The target is the 5'-deoxynucleotidase HDDC2 from Pterygota.

Target sequence: MAAGNCANLLEFLQLVGKLKNIKRTGWVLCHVEDPERIAGHMYRMGIMTFLLDDDKSFDKVRCLKLALVHDLAECIVGDITPCCGVAPEEKHRREDNAMQELAQLAGSCGTELYCLYKEYEEQKTPEAKLVKELDRFDMILQAFEYETVESRPHGLQEFFDSTAGKFSHPLITSLVAELNKQRSEFEKEYSVPK

Starting nanobody, numbered sequentially along the chain: QVQLQESGGGLVQPGGSLRLSCIASGRISSNYYMGWFRQVPGKERTFVSGIWLDDDSTYYVNSVKGRFTISRDRAKNTVYLQMNSLKPEDTAVYYCAAIDFLIGTLYWGQGTQVTVSS

Backbone model:
């Protein structure tokens, strides 16, 4: 590796490292007291790819790479949420510019990072579609965890409403069913007279 | 630490106009997205209009497009919402917000009442 690339690689790593501190905006807008950071969300999505059956319809390693790259641009532009009215095309423009900057800093691996970002954005491959289901599931799992910790049953219902009917993978639909069962049990326990 | 103070609300007849102001104190940089949200009692706050402080790009919820205009005065650290052709459904408490998406911080003002009555 050329020695001149190390300054750029260090800058790349420092930018990526900001994901460890950037709060996810959706939780901030919903008054969650200790919102998760972007990197934690991406990490759990990556772990979830290990749970998927390795079959010929998709590539688990590709899913892992997509999970780790899909929000990478947020280290530069932040977590822009649709509830703030920013048009999807403007969000995509800002994120695309950010990914081009990151790819330039990343040197020889930059093309792969940019291609993974575009693959996820376009939602055409089986892997990109599956990783989108993981993203949605991680969100509702996190929402239930906040409802439980903050004693606010149904307090984050909007996240469940926005993902209804958007799960199709057999493992993920089973996980959603179990999550909903536990959520219903929590709501009953919370309502019991003391 | 950022503090936001709204003003300019009031009672107005349908078809009338109001101009809301939001003065920001504390450190505001060009990476902020500032805007207006509104809340009817018993419902969630909803987005009205926003402006990027780096390039002044503006956004509006569909129900106010063509009637409301967001703008800002860089020297005074103030964001404005010019509200024209007001309708009874615009009645709400209007909140100024400042959002730094890069650190996940959100500041709210205390709100200003806008009442449009026939």

All structures and binding outcomes here were computed, and none was measured.

## Round 1: Gly104

With p.Gly104Ile applied to the nanobody's CDR3, binding to the target was predicted to be reduced. The swap put a branched side chain where there had been none, but neither design settled into a reliable pose, so no contact explained the loss. The starting sequence remained the incumbent.

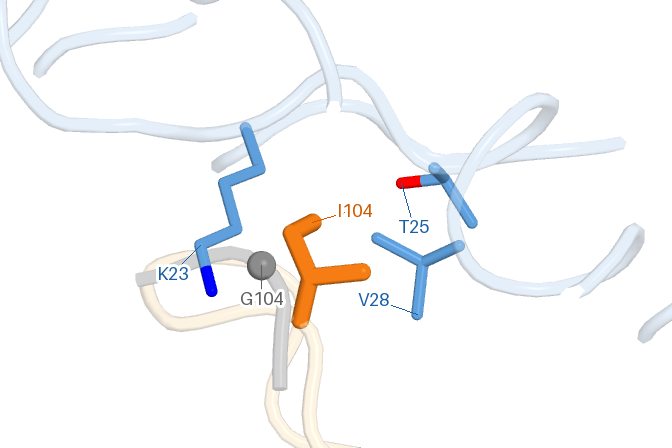
Close-up of p.Gly104Ile near target Lys23, Thr25 and Val28, with the old side chain gray, the new one orange and target residues blue. Throughout, dashed lines are the polar contacts of just the one model drawn; a bond that most other predictions lack is treated as absent in the text.

## Round 2: Tyr33 and Leu102

What p.Tyr33Leu in CDR1 and p.Leu102Tyr in CDR3 together produced was weaker predicted binding. One loop lost an aromatic ring and the other gained one. Neither swap could be blamed individually, the pose remained uncertain, and both were dropped.

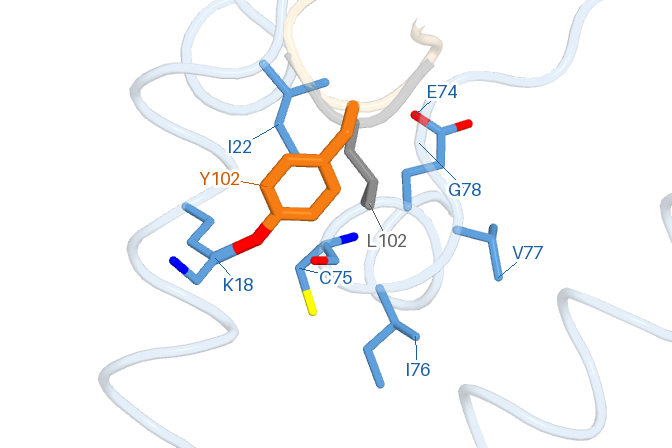
Close-up of p.Leu102Tyr near target Ile22, Ile76 and Val77.

## Round 3: Tyr33

In the calculations, p.Tyr33Phe was predicted to weaken binding. It kept the CDR1 ring and removed only the hydroxyl, suggesting that this group mattered, although no dependable pose showed a partner for it. Tyr33 stayed.

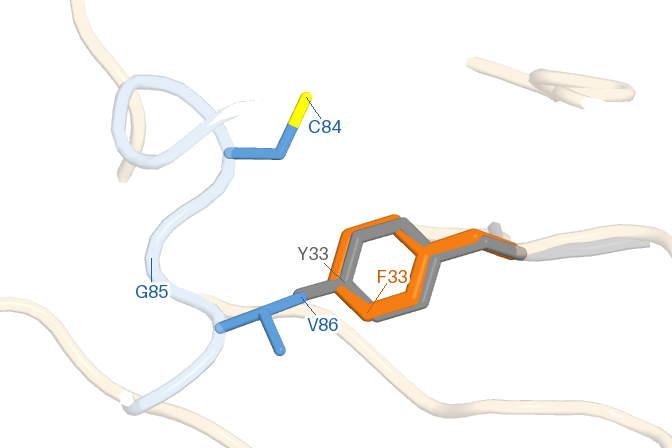
Close-up of p.Tyr33Phe beside target Cys84, Gly85 and Val86.

## Round 4: Trp52 and Leu106

For the variant combining p.Trp52Val in CDR2 with p.Leu106Met in CDR3, modelled binding deteriorated. A large aromatic became a small aliphatic, and a branched side chain became a flexible one. With the placement still unresolved, their effects could not be separated, and neither was kept.

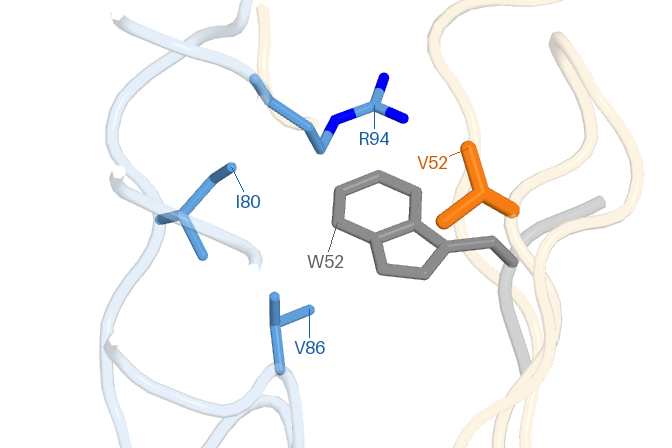
Close-up of p.Trp52Val near target Ile80, Val86 and Arg94.

## Round 5: Phe101

The swap p.Phe101Tyr rendered the nanobody less potent at binding, by prediction. An added hydroxyl needs both room and a hydrogen-bonding partner, and this CDR3 site may have lacked either, but there was no trustworthy pose to check. Phe101 was retained.

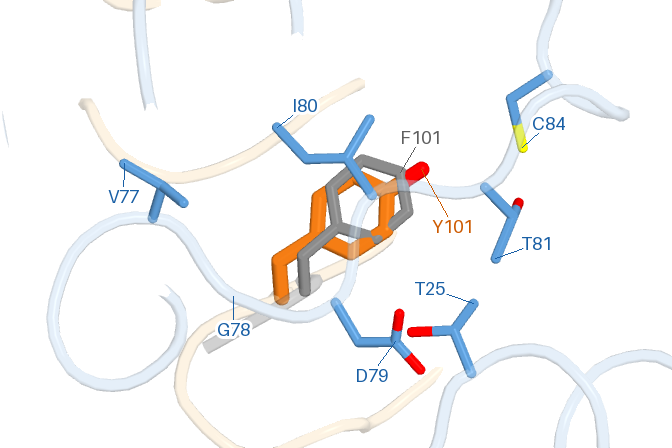
Close-up of p.Phe101Tyr among target Thr25, Gly78, Asp79, Ile80 and Cys84.

## Round 6: Tyr33

The swap p.Tyr33Lys was a predicted loss for binding. A flexible, positively charged chain was evidently no substitute for the CDR1 phenol, though again the model could not place the nanobody with any certainty. The incumbent was still the starting sequence.

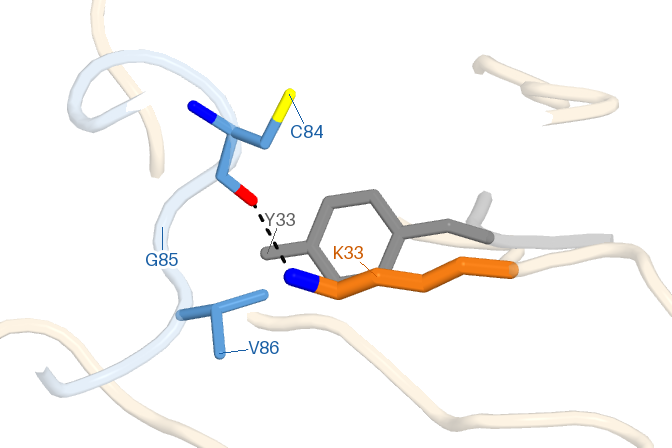
Close-up of p.Tyr33Lys beside target Cys84, Gly85 and Val86.

## Round 7: Trp52

With p.Trp52Phe applied, predicted binding was enhanced. A credible pose emerged, with this CDR2 ring lying against the target's Val86 and Arg94. Phenylalanine suits a valine and the aliphatic stretch of an arginine, and perhaps fitted where the bulkier indole had not. This variant became the incumbent.

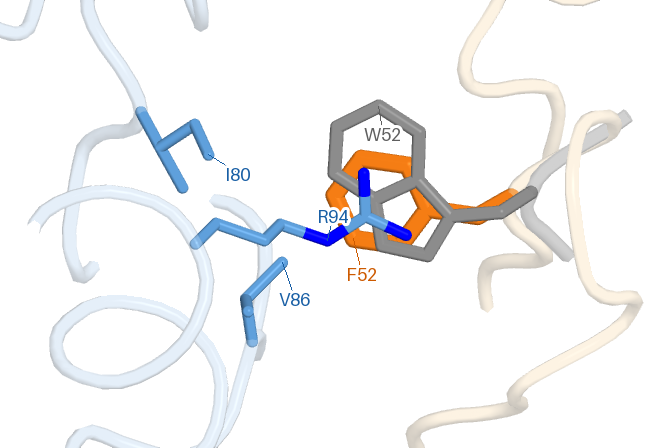
Close-up of p.Trp52Phe with target Ile80, Val86 and Arg94.

## Round 8: Gly104

What p.Gly104Val produced was much weaker computed binding. The glycine had only grazed the target's Lys23 and Val28, yet with valine the reliable pose disappeared. Taken with isoleucine in round 1, this suggested that CDR3 had no room for a β-branched residue here, or needed glycine's backbone freedom. Gly104 stayed.

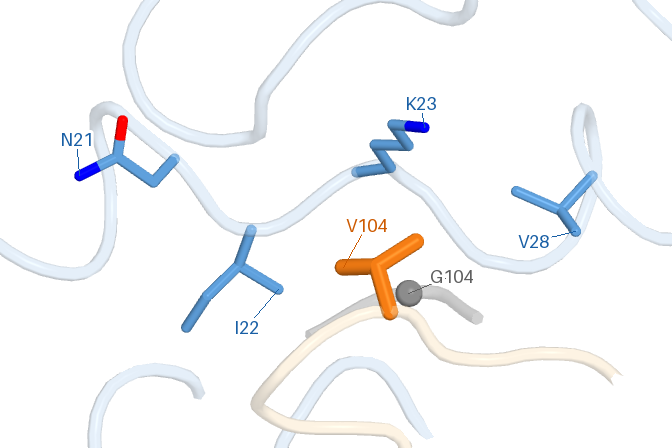
Close-up of p.Gly104Val near target Asn21, Ile22, Lys23 and Val28.

## Round 9: Asp55

In the calculations, p.Asp55Asn was predicted to strengthen binding greatly. The CDR2 aspartate had formed salt bridges with the target's Arg93 and Arg94, but sat close to the like-charged Glu90. Asparagine gave up those bridges and hydrogen-bonded to Glu90 instead. Turning a repulsion into a hydrogen bond apparently outweighed the lost ion pairs, and the swap joined the incumbent.

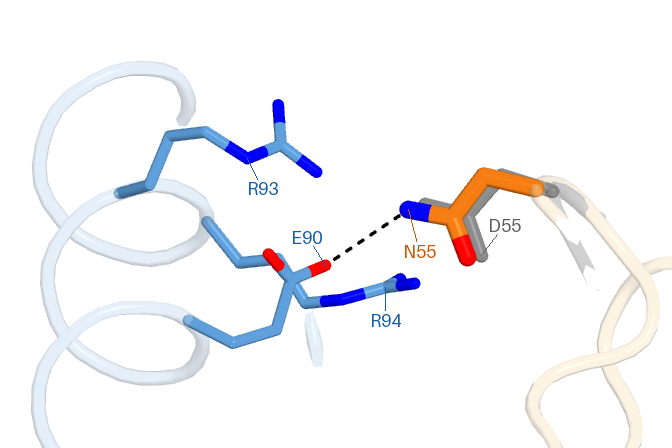
Close-up of p.Asp55Asn with target Glu90, Arg93 and Arg94.

## Round 10: Asp56

For the p.Asp56Gly variant, modelled binding persisted essentially unchanged. Neither residue kept up any contact with the target, which probably explains why this CDR2 carboxylate was dispensable. The incumbent kept Asp56.

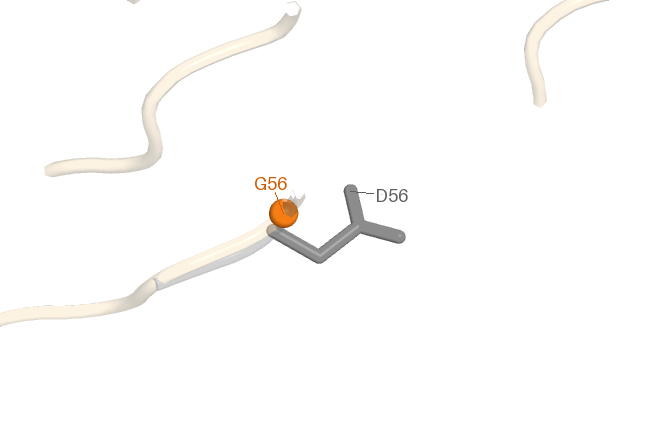
Close-up of p.Asp56Gly, with no target residue near enough to draw.

## Round 11: Leu102 and Ile103

Together, p.Leu102Gln and p.Ile103Asp in CDR3 rendered the nanobody a more potent binder in the model. Leu102 had rested on the target's Ile76, whereas glutamine hydrogen-bonded to that residue's backbone and leaned against Val77. Position 103 only brushed target Asn21, Ile22 and Lys23, both before and after. The new hydrogen bond was a plausible source of the gain, but neither swap was tested alone. Both were carried forward.

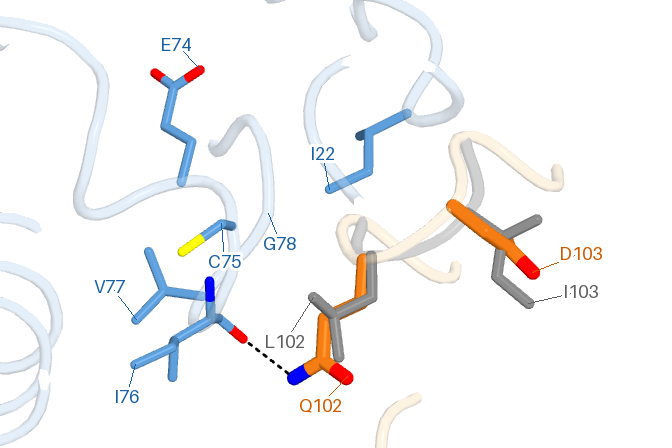
Close-up of p.Leu102Gln and p.Ile103Asp near target Ile22, Ile76 and Val77.

## Round 12: Phe101

The swap p.Phe101Met was a large predicted loss for binding. Phenylalanine had nestled among the target's Thr25, Gly78, Asp79, Ile80 and Cys84, with a main-chain hydrogen bond to Asp79. Methionine kept only the packing with Gly78 and Ile80. New hydrogen bonds elsewhere, from binder Asn55 to target Arg94 and between the backbones of binder Asp103 and target Lys23, did not compensate. Since tyrosine had also fared worse, the site seemed to prefer a flat ring with no polar tip. Phe101 stayed.

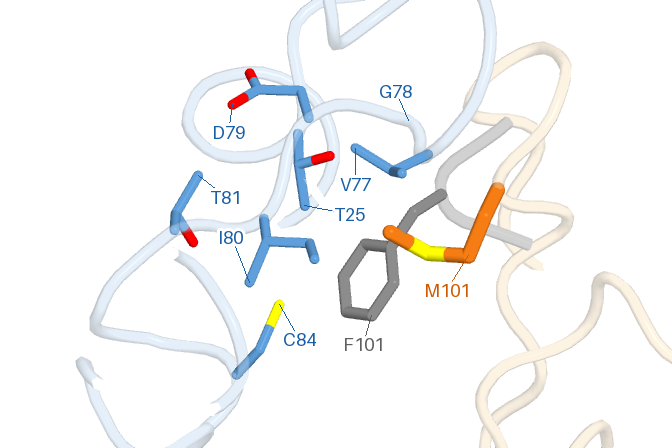
Close-up of p.Phe101Met among target Thr25, Gly78, Asp79, Ile80 and Cys84.

## Round 13: Asp54

With p.Asp54Val applied, predicted binding was sharply reduced. The CDR2 aspartate had made a salt bridge with the target's Arg94, which valine cannot do, and the variant could no longer be placed reliably. That ion pair probably helped anchor the loop, so removing charge here was quite different from removing it at position 55. Asp54 was retained.

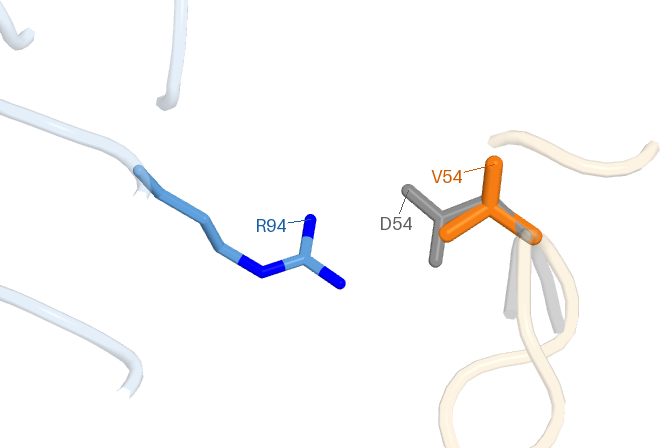
Close-up of p.Asp54Val laid onto the earlier design's pose, with target Arg94.

## Round 14: Leu106

What p.Leu106Val produced was tighter predicted binding. Both side chains sat against the target's Val28 and Leu29, so the contacts did not explain the gain. The shorter, less flexible valine may simply have fitted this hydrophobic patch more comfortably. It entered the incumbent.

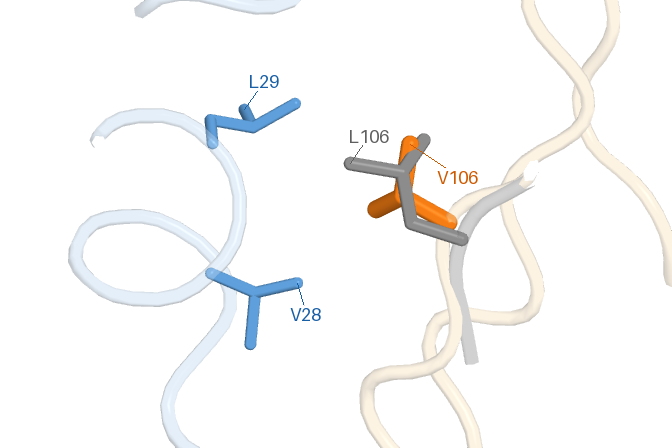
Close-up of p.Leu106Val against target Val28 and Leu29.

## Round 15: Ser57

In the calculations, p.Ser57Gly was predicted to leave binding about the same. The CDR2 serine had made only glancing contact with the target's Glu90, and glycine made no lasting contact, so presumably little was at stake. Ser57 stayed.

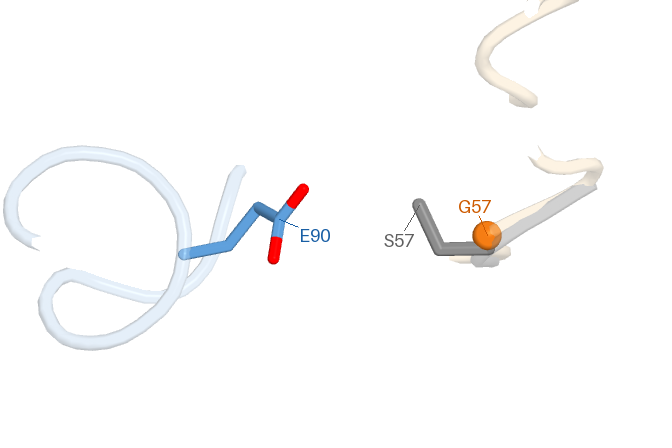
Close-up of p.Ser57Gly near target Glu90.

## The resulting design

The best design carried p.Trp52Phe, p.Asp55Asn, p.Leu102Gln, p.Ile103Asp and p.Leu106Val. It was predicted to bind far better than the starting nanobody, with a confidently modelled interface.

Final sequence: QVQLQESGGGLVQPGGSLRLSCIASGRISSNYYMGWFRQVPGKERTFVSGIFLDNDSTYYVNSVKGRFTISRDRAKNTVYLQMNSLKPEDTAVYYCAAIDFQDGTVYWGQGTQVTVSS

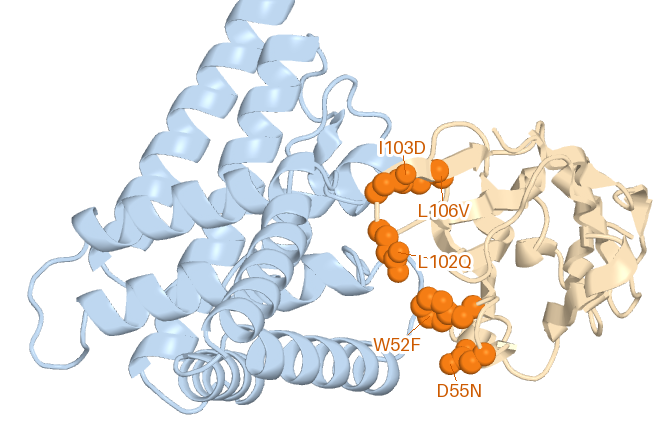
The whole final complex, with the target pale blue, the binder pale orange and side chains that differ from the start as orange spheres.

## What the target wants

The predictions favored aromatic side chains along the target's loop from Gly78 to Ala87. The binder's Phe101 lay against the start of that loop and Phe52 against Val86 and the nearby Arg94. Its Tyr33 covered Cys84 and Val86 and hydrogen-bonded to the Cys84 backbone, which may explain why its replacements all fared worse. Binder Phe47 and Tyr59 also lined this loop, though neither was varied.

Against the target helix bearing Glu90 and Arg94, the model preferred carefully placed charge: an acid at binder position 54 for Arg94, and a neutral amide at 55 for Glu90. In CDR3 it favored a small hydrophobic residue at 106 against target Val28 and Leu29, with the untested framework Trp108 alongside on Leu29 and His31. Gln102, reaching the target's Ile76 backbone, was favored as a pair with Asp103.

Binder positions 56 and 57 each tolerated glycine without benefit. The predictions argued against branched side chains at 104, methionine or tyrosine at 101, losing the tyrosine at 33 or the carboxylate at 54, and leaving a negative charge at 55 beside the target's Glu90.